Target, a RinA family phage transcriptional regulator from Oscillospiraceae (possibly a single domain of it): MRQKDCQEVEKLNWKKEAENDLRCYMKRKASLNNLRDQILTLRLEQESIKACTADSDPVKGGGSKTEDRWIDNIVKTKRLSLAYSATRRIVALIEKGLDGITEVQKDFLTEFYIDRHDGHVERLMEKYHIETSQVYRIKDEALYYFTVTMYGIMEC

Starting design, an 82-residue minibinder: SEEEEIEELIELARVLFHAIRLSNIDGEEAEEFSSIYREFMESIESLSPEEKRKIAEKLIEIAEEVFPPDLEELEEELEEEQ

Here is the predicted structure of the unmutated complex.
């Protein structure tokens, strides 16, 4: 039974949260691009609405339909911008954590979490000429240093 | 659909909560958000769709004070357009 609601019952388990953040990192980066594209589309619609209401037209339309489109655009843009700001902050912190560790450590976290595929342990054993227990030790160290860099001082 | 909209609002609230916790953002608004969000998630299975929408929208309103939109920076990015 997974923890219902995925509440922050695990708020004190920074290691599990760091693992989840690494697992979700690529999806969140893709989300930034999608959010940016949607916001751009809404901004272009805002420009189109402004152009249609240029002050040379008398009381031709002013219809509630144009007003509804403007209001809907404003509300949706605010929500997307909020999602973008929050997601960008999350991604920036993850990247700060990754920048604070070695390239070898980053390679381990990539194999285990960011871009995980079957055989990741064996690939790391072969690439670095180490045994299984050393793979997990190095991965745990990489995760620890990533967490310290991302969150500051943490206890494991 | 209405159900999809409500799910989108809940997902936005979830992302906002995670950002607040990950960034160690505090203050009255951040604490208010976190308190409401935790209670919301504890009771979510017993809430009607109308109740879910109201609570999620409330959370988003509070988050606007925690994360003021960075419209100037975003507009600069959009104007550069690749």
């Amino acid at each position: 039974m997974r923890q219902k609601d995925c509440q922050e019952v695990e708020k004190l388990n920074w290691k599990k949260e760091a693992e989840n953040d690494l697992r979700c990192y690529m999806k969140r980066k893709a989300s930034l691009n999608n959010l940016r594209d949607q916001i751009l589309t809404l901004r272009l619609e805002q420009e189109s609405i402004k152009a249609c209401t240029a002050d040379s037209d008398p009381v031709k339309g002013g219809g509630s339909k144009t007003e509804d489109r403007w209001i809907d655009n404003i509300v949706k843009t605010k929500r997307l911008s909020l999602a973008y700001s929050a997601t960008r902050r999350i991604v920036a912190l993850i990247e700060k954590g990754l920048d604070g560790i070695t390239e070898v450590q980053k390679d381990f976290l990539t194999e285990f979490y960011i871009d995980r595929h079957d055989g990741h342990v064996e690939r790391l054993m072969e690439k670095y000429h180490i045994e299984t227990s050393q793979v997990y030790r190095i991965k745990d160290e990489a995760l620890y240093y990533f967490t310290v860099t991302m969150y500051g001082i943490m206890e494991c | 659909s209405e159900e999809e909209e409500i799910e989108e609002l809940i997902e936005l609230a979830r992302v906002l909560f995670h950002a607040i916790r990950l960034s160690n953002i505090d203050g009255e608004e951040a604490e208010e958000f976190s308190s409401i969000y935790r209670e919301f998630m504890e009771s979510i299975e017993s809430l009607s769709p109308e109740e879910k929408r109201k609570i999620a929208e409330k959370l988003i309103e509070i988050a606007e004070e925690v994360f003021p939109p960075d419209l100037e920076e975003l507009e600069e990015e959009l104007e550069e357009e690749q």

The site lay on the target's helices. It combined a nonpolar patch, including Leu82, Ala83, Ala86, Ile90 and Leu93, with charged residues such as Glu17, Arg79, Arg88 and Arg89. The binder's first helix ran along the patch, while its third helix reached toward target Ile39, Leu40 and Tyr84. All structures and binding effects described here were computed, and none was measured.

## Candidate 1: R38N

The swap R38N left predicted affinity about level with the starting design. Binder position 38, in the second helix, made no persistent target contact as either arginine or asparagine. Packing of binder Leu22 on target Leu93 and of binder Phe67 on target Leu82 dropped out, with no evident cost. The starting design remained the running best.

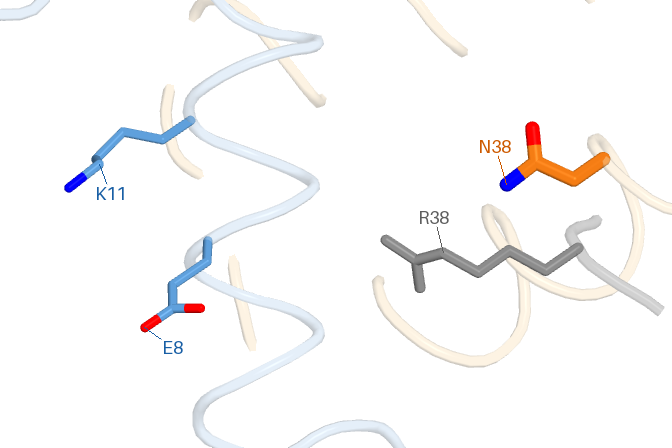
R38N near target Glu8 and Lys11, with the old side chain in gray, the new one in orange and target residues in blue. Each close-up shows one of several predicted models, with close polar atoms joined by dashes; the text goes by what most predictions agree on, which may be fewer bonds.

## Candidate 2: E64S

With E64S, the modelled interface neither improved nor deteriorated. Binder Glu64, in the third helix, had only grazed target Lys78 and Leu82, and the shorter serine grazed Leu82 alone. The negative charge apparently contributed little despite the nearby lysine. The swap was not kept.

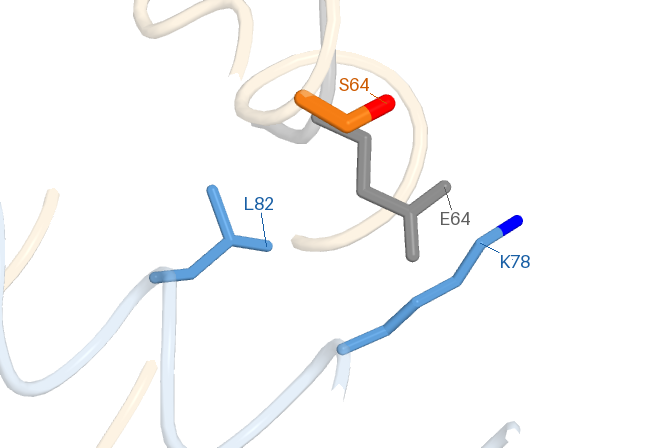
E64S beside target Lys78 and Leu82.

## Candidate 3: E73D

E73D made no appreciable difference in the prediction. The glutamate in the binder's third helix had brushed target Arg88, and aspartate, one methylene shorter, had no lasting contact. So marginal an interaction was evidently dispensable, and the running best stood.

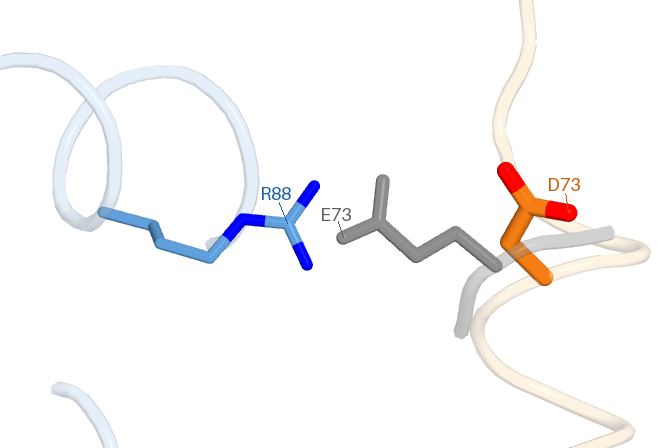
E73D near target Arg88.

## Candidate 4: Q82N

Predicted affinity held steady after Q82N. Neither amide side chain engaged the target consistently from the binder's C-terminal position, so shortening it had little to alter. Glutamine was retained.

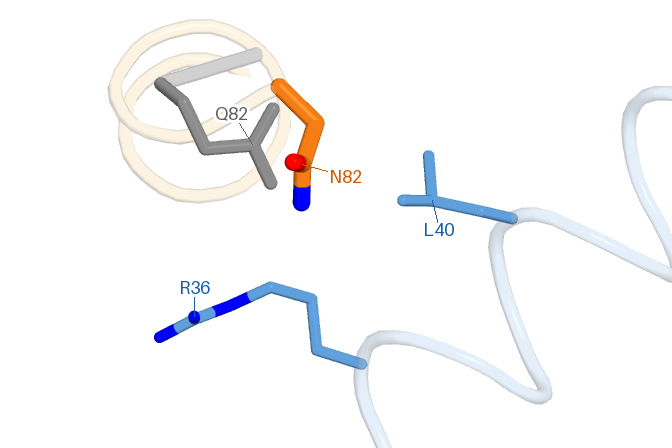
Q82N near target Arg36 and Leu40.

## Candidate 5: V15P

V15P came out behind in the prediction. Binder Val15, in the first helix, had packed against target Ala86, whereas proline only skimmed Ala86, Thr87 and Ile90. The salt bridge from binder Glu57 to target Arg79 and the contact of binder Phe67 with target Leu82 were also lost, although binder Glu81 gained packing on target Arg36.

Proline lacks the backbone NH that a helix uses for hydrogen bonding. It probably strained this helix as well as covering the nonpolar patch less well. The swap was discarded.

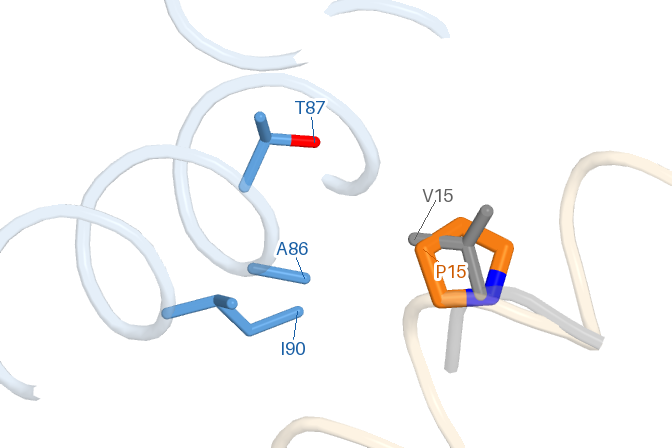
V15P facing target Ala86, Thr87 and Ile90.

## Candidate 6: I60K

The swap I60K finished roughly even with the running best in the prediction. Both isoleucine and lysine at this third-helix position made only glancing contact with target Arg79 and Leu82.

Elsewhere, binder Leu9 and Glu57 lost their hold on target Arg79, while binder Glu11 gained salt bridges with target Lys27 and Arg28. Binder Leu22 exchanged target Leu93 for Met150. These gains and losses may have cancelled, and the swap was not adopted.

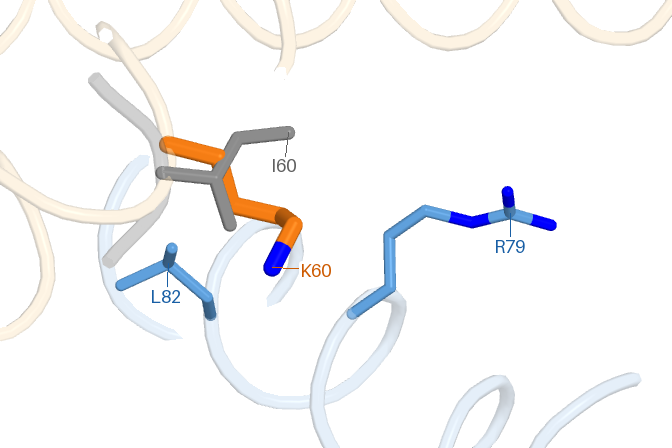
I60K beside target Arg79 and Leu82.

## Candidate 7: N24P

N24P left the modelled interface about as good as before. Binder Asn24 had lightly touched target Tyr151, and proline made no stable contact. Binder Phe67 also lost its packing on target Leu82. Position 24 lay in a loop, which probably explains why proline was tolerated here but not at helical position 15. The starting design was still the running best.

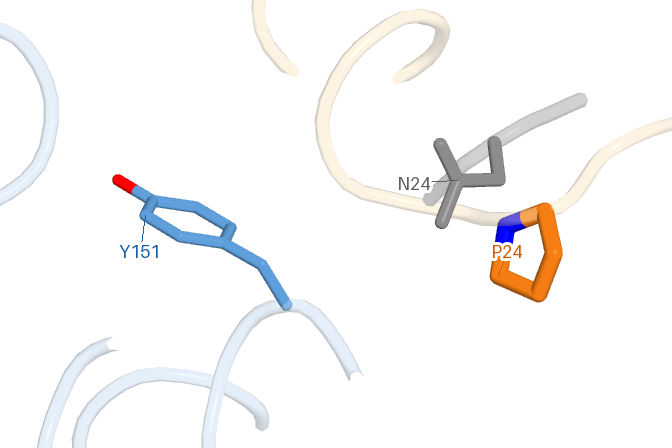
N24P near target Tyr151.

## Candidate 8: V15L

Predicted affinity rose with V15L. Where binder Val15 had packed on target Ala86 alone, leucine reached both Ala83 and Ala86. These alanines lie about a helical turn apart, and their small side chains leave room for a longer hydrophobic partner.

Leucine also favors helices more than valine does, and far more than proline. Better coverage and a steadier helix would each fit the results at this position. This candidate became the running best.

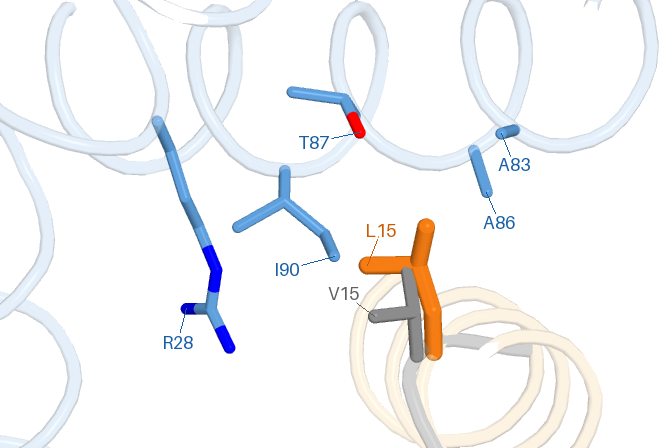
V15L among target Arg28, Ala83, Ala86, Thr87 and Ile90.

## Candidate 9: R53K

Adding R53K to the V15L design produced no clear change in predicted affinity. The swap preserved a positive charge in the binder's third helix, at a position where neither residue held a target contact. It was not carried forward.

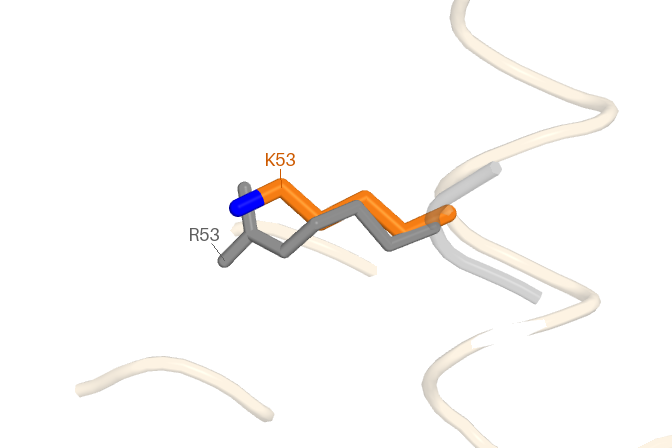
R53K, with no target residue close enough to be drawn.

## Candidate 10: F67I

F67I came out level in the prediction. Isoleucine packed against target Leu82 and Arg89, just as phenylalanine had from the binder's third helix. This suggested that hydrophobic bulk was sufficient and that an aromatic ring was not required, even beside an arginine. The running best kept Phe67.

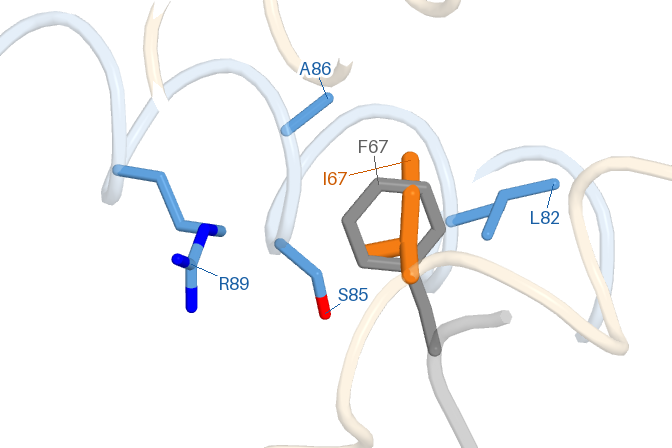
F67I facing target Leu82, Ser85, Ala86 and Arg89.

## Candidate 11: S34T

The modelled interface was indifferent to S34T. Binder position 34 sat in the second helix, away from the target, so threonine's extra methyl group had no target surface to cover. Serine stayed.

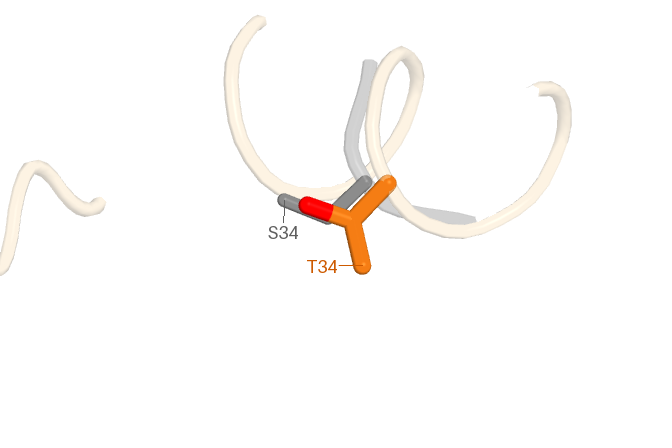
S34T, with no target residue near enough to be shown.

## Candidate 12: E64Q

After E64Q, predicted affinity was essentially unchanged. Glutamine kept the length of binder Glu64 and its faint contacts with target Lys78 and Leu82, but removed the charge. Together with the earlier serine, it indicated that neither charge nor length mattered much here. The running best was unaltered.

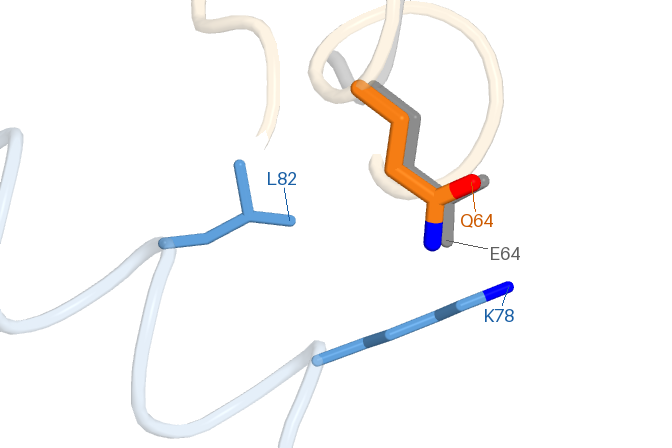
E64Q beside target Lys78 and Leu82.

## Candidate 13: A19S

The modelled interface improved with A19S. Binder Ala19, in the first helix, had packed on target Ala86 and Ile90. Serine preserved that packing and added a hydrogen bond to the backbone of Ala86. Its hydroxyl was probably small enough to fit the close approach of the helices while finding a polar partner there.

Binder Ile25 also gained packing on target Arg89, and binder Leu71 on target Leu82, while binder Leu78 traded target Arg36 for Arg43. The hydrogen bond may therefore have been only part of the benefit. The design carrying V15L and A19S became the running best.

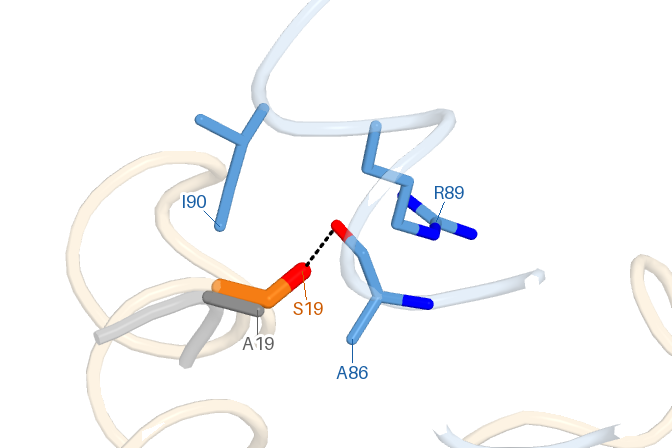
A19S facing target Ala86, Arg89 and Ile90.

## Candidate 14: E75Y

With E75Y, predicted affinity fell sharply. Binder Glu75, in the third helix, had formed a salt bridge with target Arg43. Tyrosine gave up that charge pair, instead packing on target Ile39 and Arg43 and hydrogen bonding to Gln46.

Some packing appeared elsewhere, including binder Leu12 and Glu64 on target Leu82. However, binder Leu15 lost target Ala83 and Ala86, and binder His18 lost its hydrogen bond to target Asp21. The bulky ring may have altered how the binder sat, gaining local contacts at the expense of the first helix. The swap was rejected.

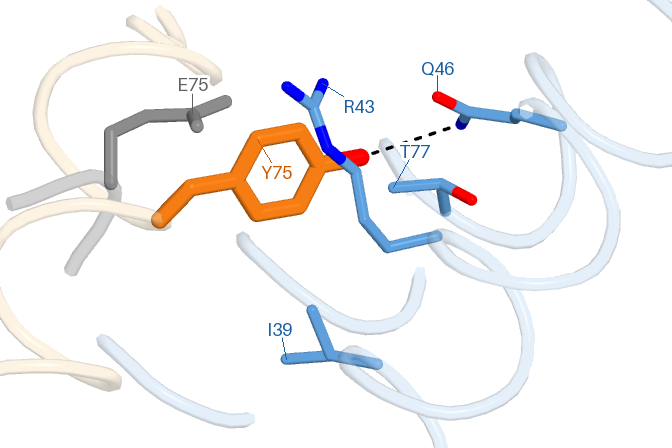
E75Y among target Ile39, Arg43, Gln46 and Thr77.

## Candidate 15: S23N

The modelled interface deteriorated with S23N. In the running best, binder Ser23 at the end of the first helix only brushed target Arg89 and Leu93. Asparagine packed on Arg89, but binder Ile25 lost its packing on that arginine and binder Asp70 lost its salt bridge to it. Binder Leu71 also came away from target Ser81.

The larger side chain plausibly competed with more useful partners of Arg89. Serine was retained.

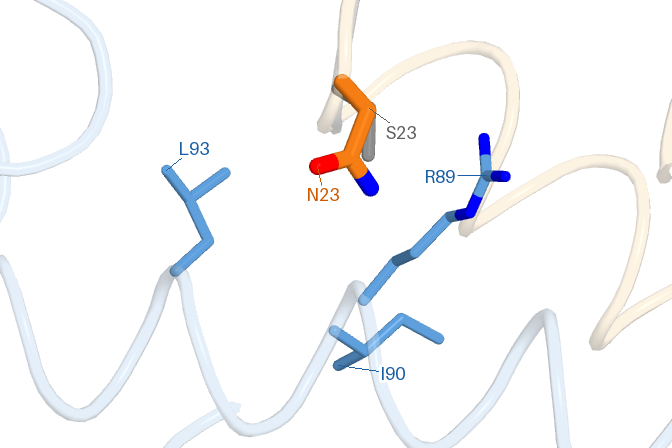
S23N beside target Arg89, Ile90 and Leu93.

## Candidate 16: S19W

S19W came out far behind in the prediction. Tryptophan packed on target Ser85, Ala86 and Arg89, but gave up the backbone hydrogen bond and the Ile90 contact of binder Ser19, and the binder shifted on the target. Binder Leu15 lost target Ala83, binder Leu22 lost target Ile90, and binder Ile25 lost target Arg89.

New packing by binder Glu75 and Leu78 did not compensate. A space that accommodated alanine and serine was probably too tight for an indole ring. The running best kept Ser19.

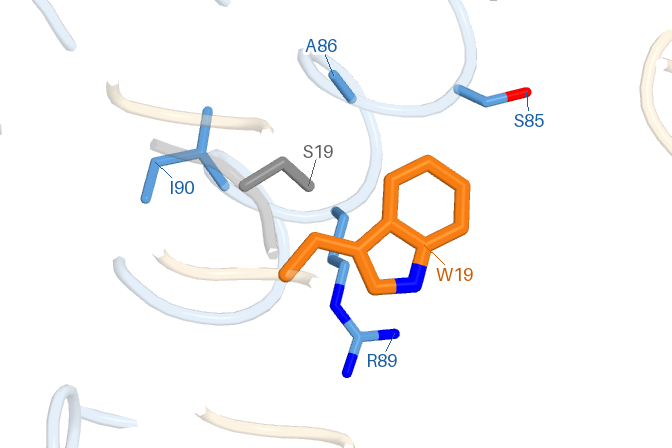
S19W facing target Ser85, Ala86, Arg89 and Ile90.

## Candidate 17: A63V

A63V lowered predicted affinity. Binder Ala63, in the third helix, had packed on target Leu82, yet the larger valine made only slight contact with it. Binder Pro69 gained packing on Leu82, but binder Leu16 lost it. The hydrogen bond from binder Ser19 and the contact of binder Ile25 with target Arg89 also disappeared.

Valine branches close to the backbone and may have crowded the helices around target Leu82. The swap was not kept.

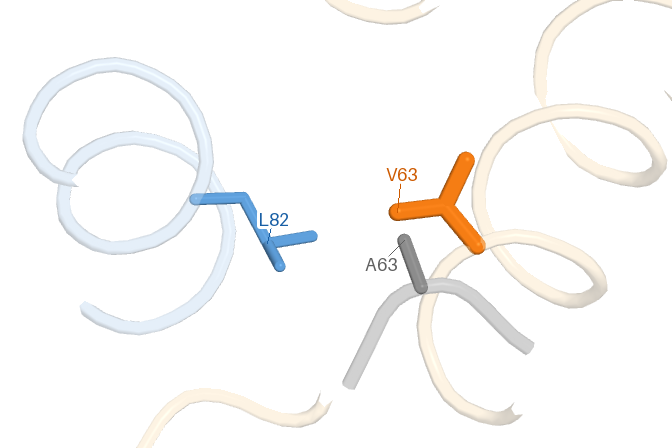
A63V beside target Leu82.

## The resulting design

The best design overall carried V15L and A19S. It came out ahead of the starting design in the prediction, and its interface was modelled with confidence.

Final sequence: SEEEEIEELIELARLLFHSIRLSNIDGEEAEEFSSIYREFMESIESLSPEEKRKIAEKLIEIAEEVFPPDLEELEEELEEEQ

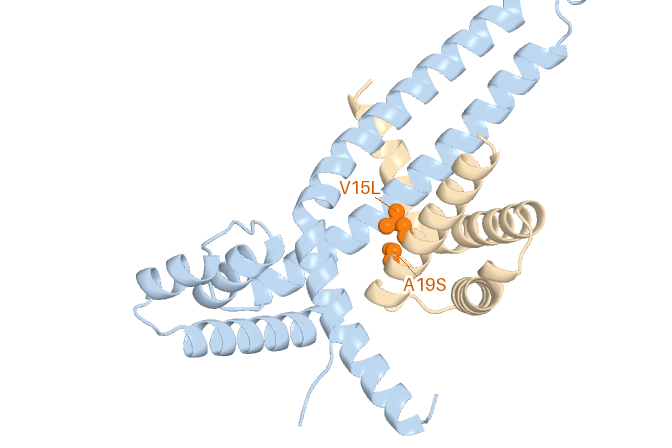
The final complex, with the target in pale blue, the binder in pale orange and the side chains that differ from the start as orange spheres.

## What the target wants

The predictions favored an intact first helix laid closely along the target's nonpolar patch. Binder position 15 did best with leucine, spanning target Ala83 and Ala86, and position 19 with a small serine that bonded to the Ala86 backbone. Binder Leu9, Leu12, Leu16 and Leu22 extended the packing from target Arg79 to Leu93 and Tyr151. In the third helix, the predictions preferred alanine at position 63 and accepted phenylalanine or isoleucine at 67, with Leu71, Leu74 and Leu78 continuing the hydrophobic face.

Complementary charges surrounded this core. Binder Glu57, Asp70, Glu75, Glu77 and Glu81 paired with target Arg79, Arg89, Arg43, Arg88 and Arg36, respectively, while binder His18 and Arg21 engaged target Asp21 and Glu17. Of these binder positions, only 75 was varied directly.

The predictions disfavored proline at binder position 15, tryptophan at 19, asparagine at 23, valine at 63 and tyrosine in place of Glu75. Swaps at positions with little or no target contact generally changed little. Extra bulk was favored where it appeared to fill open space without displacing neighboring contacts.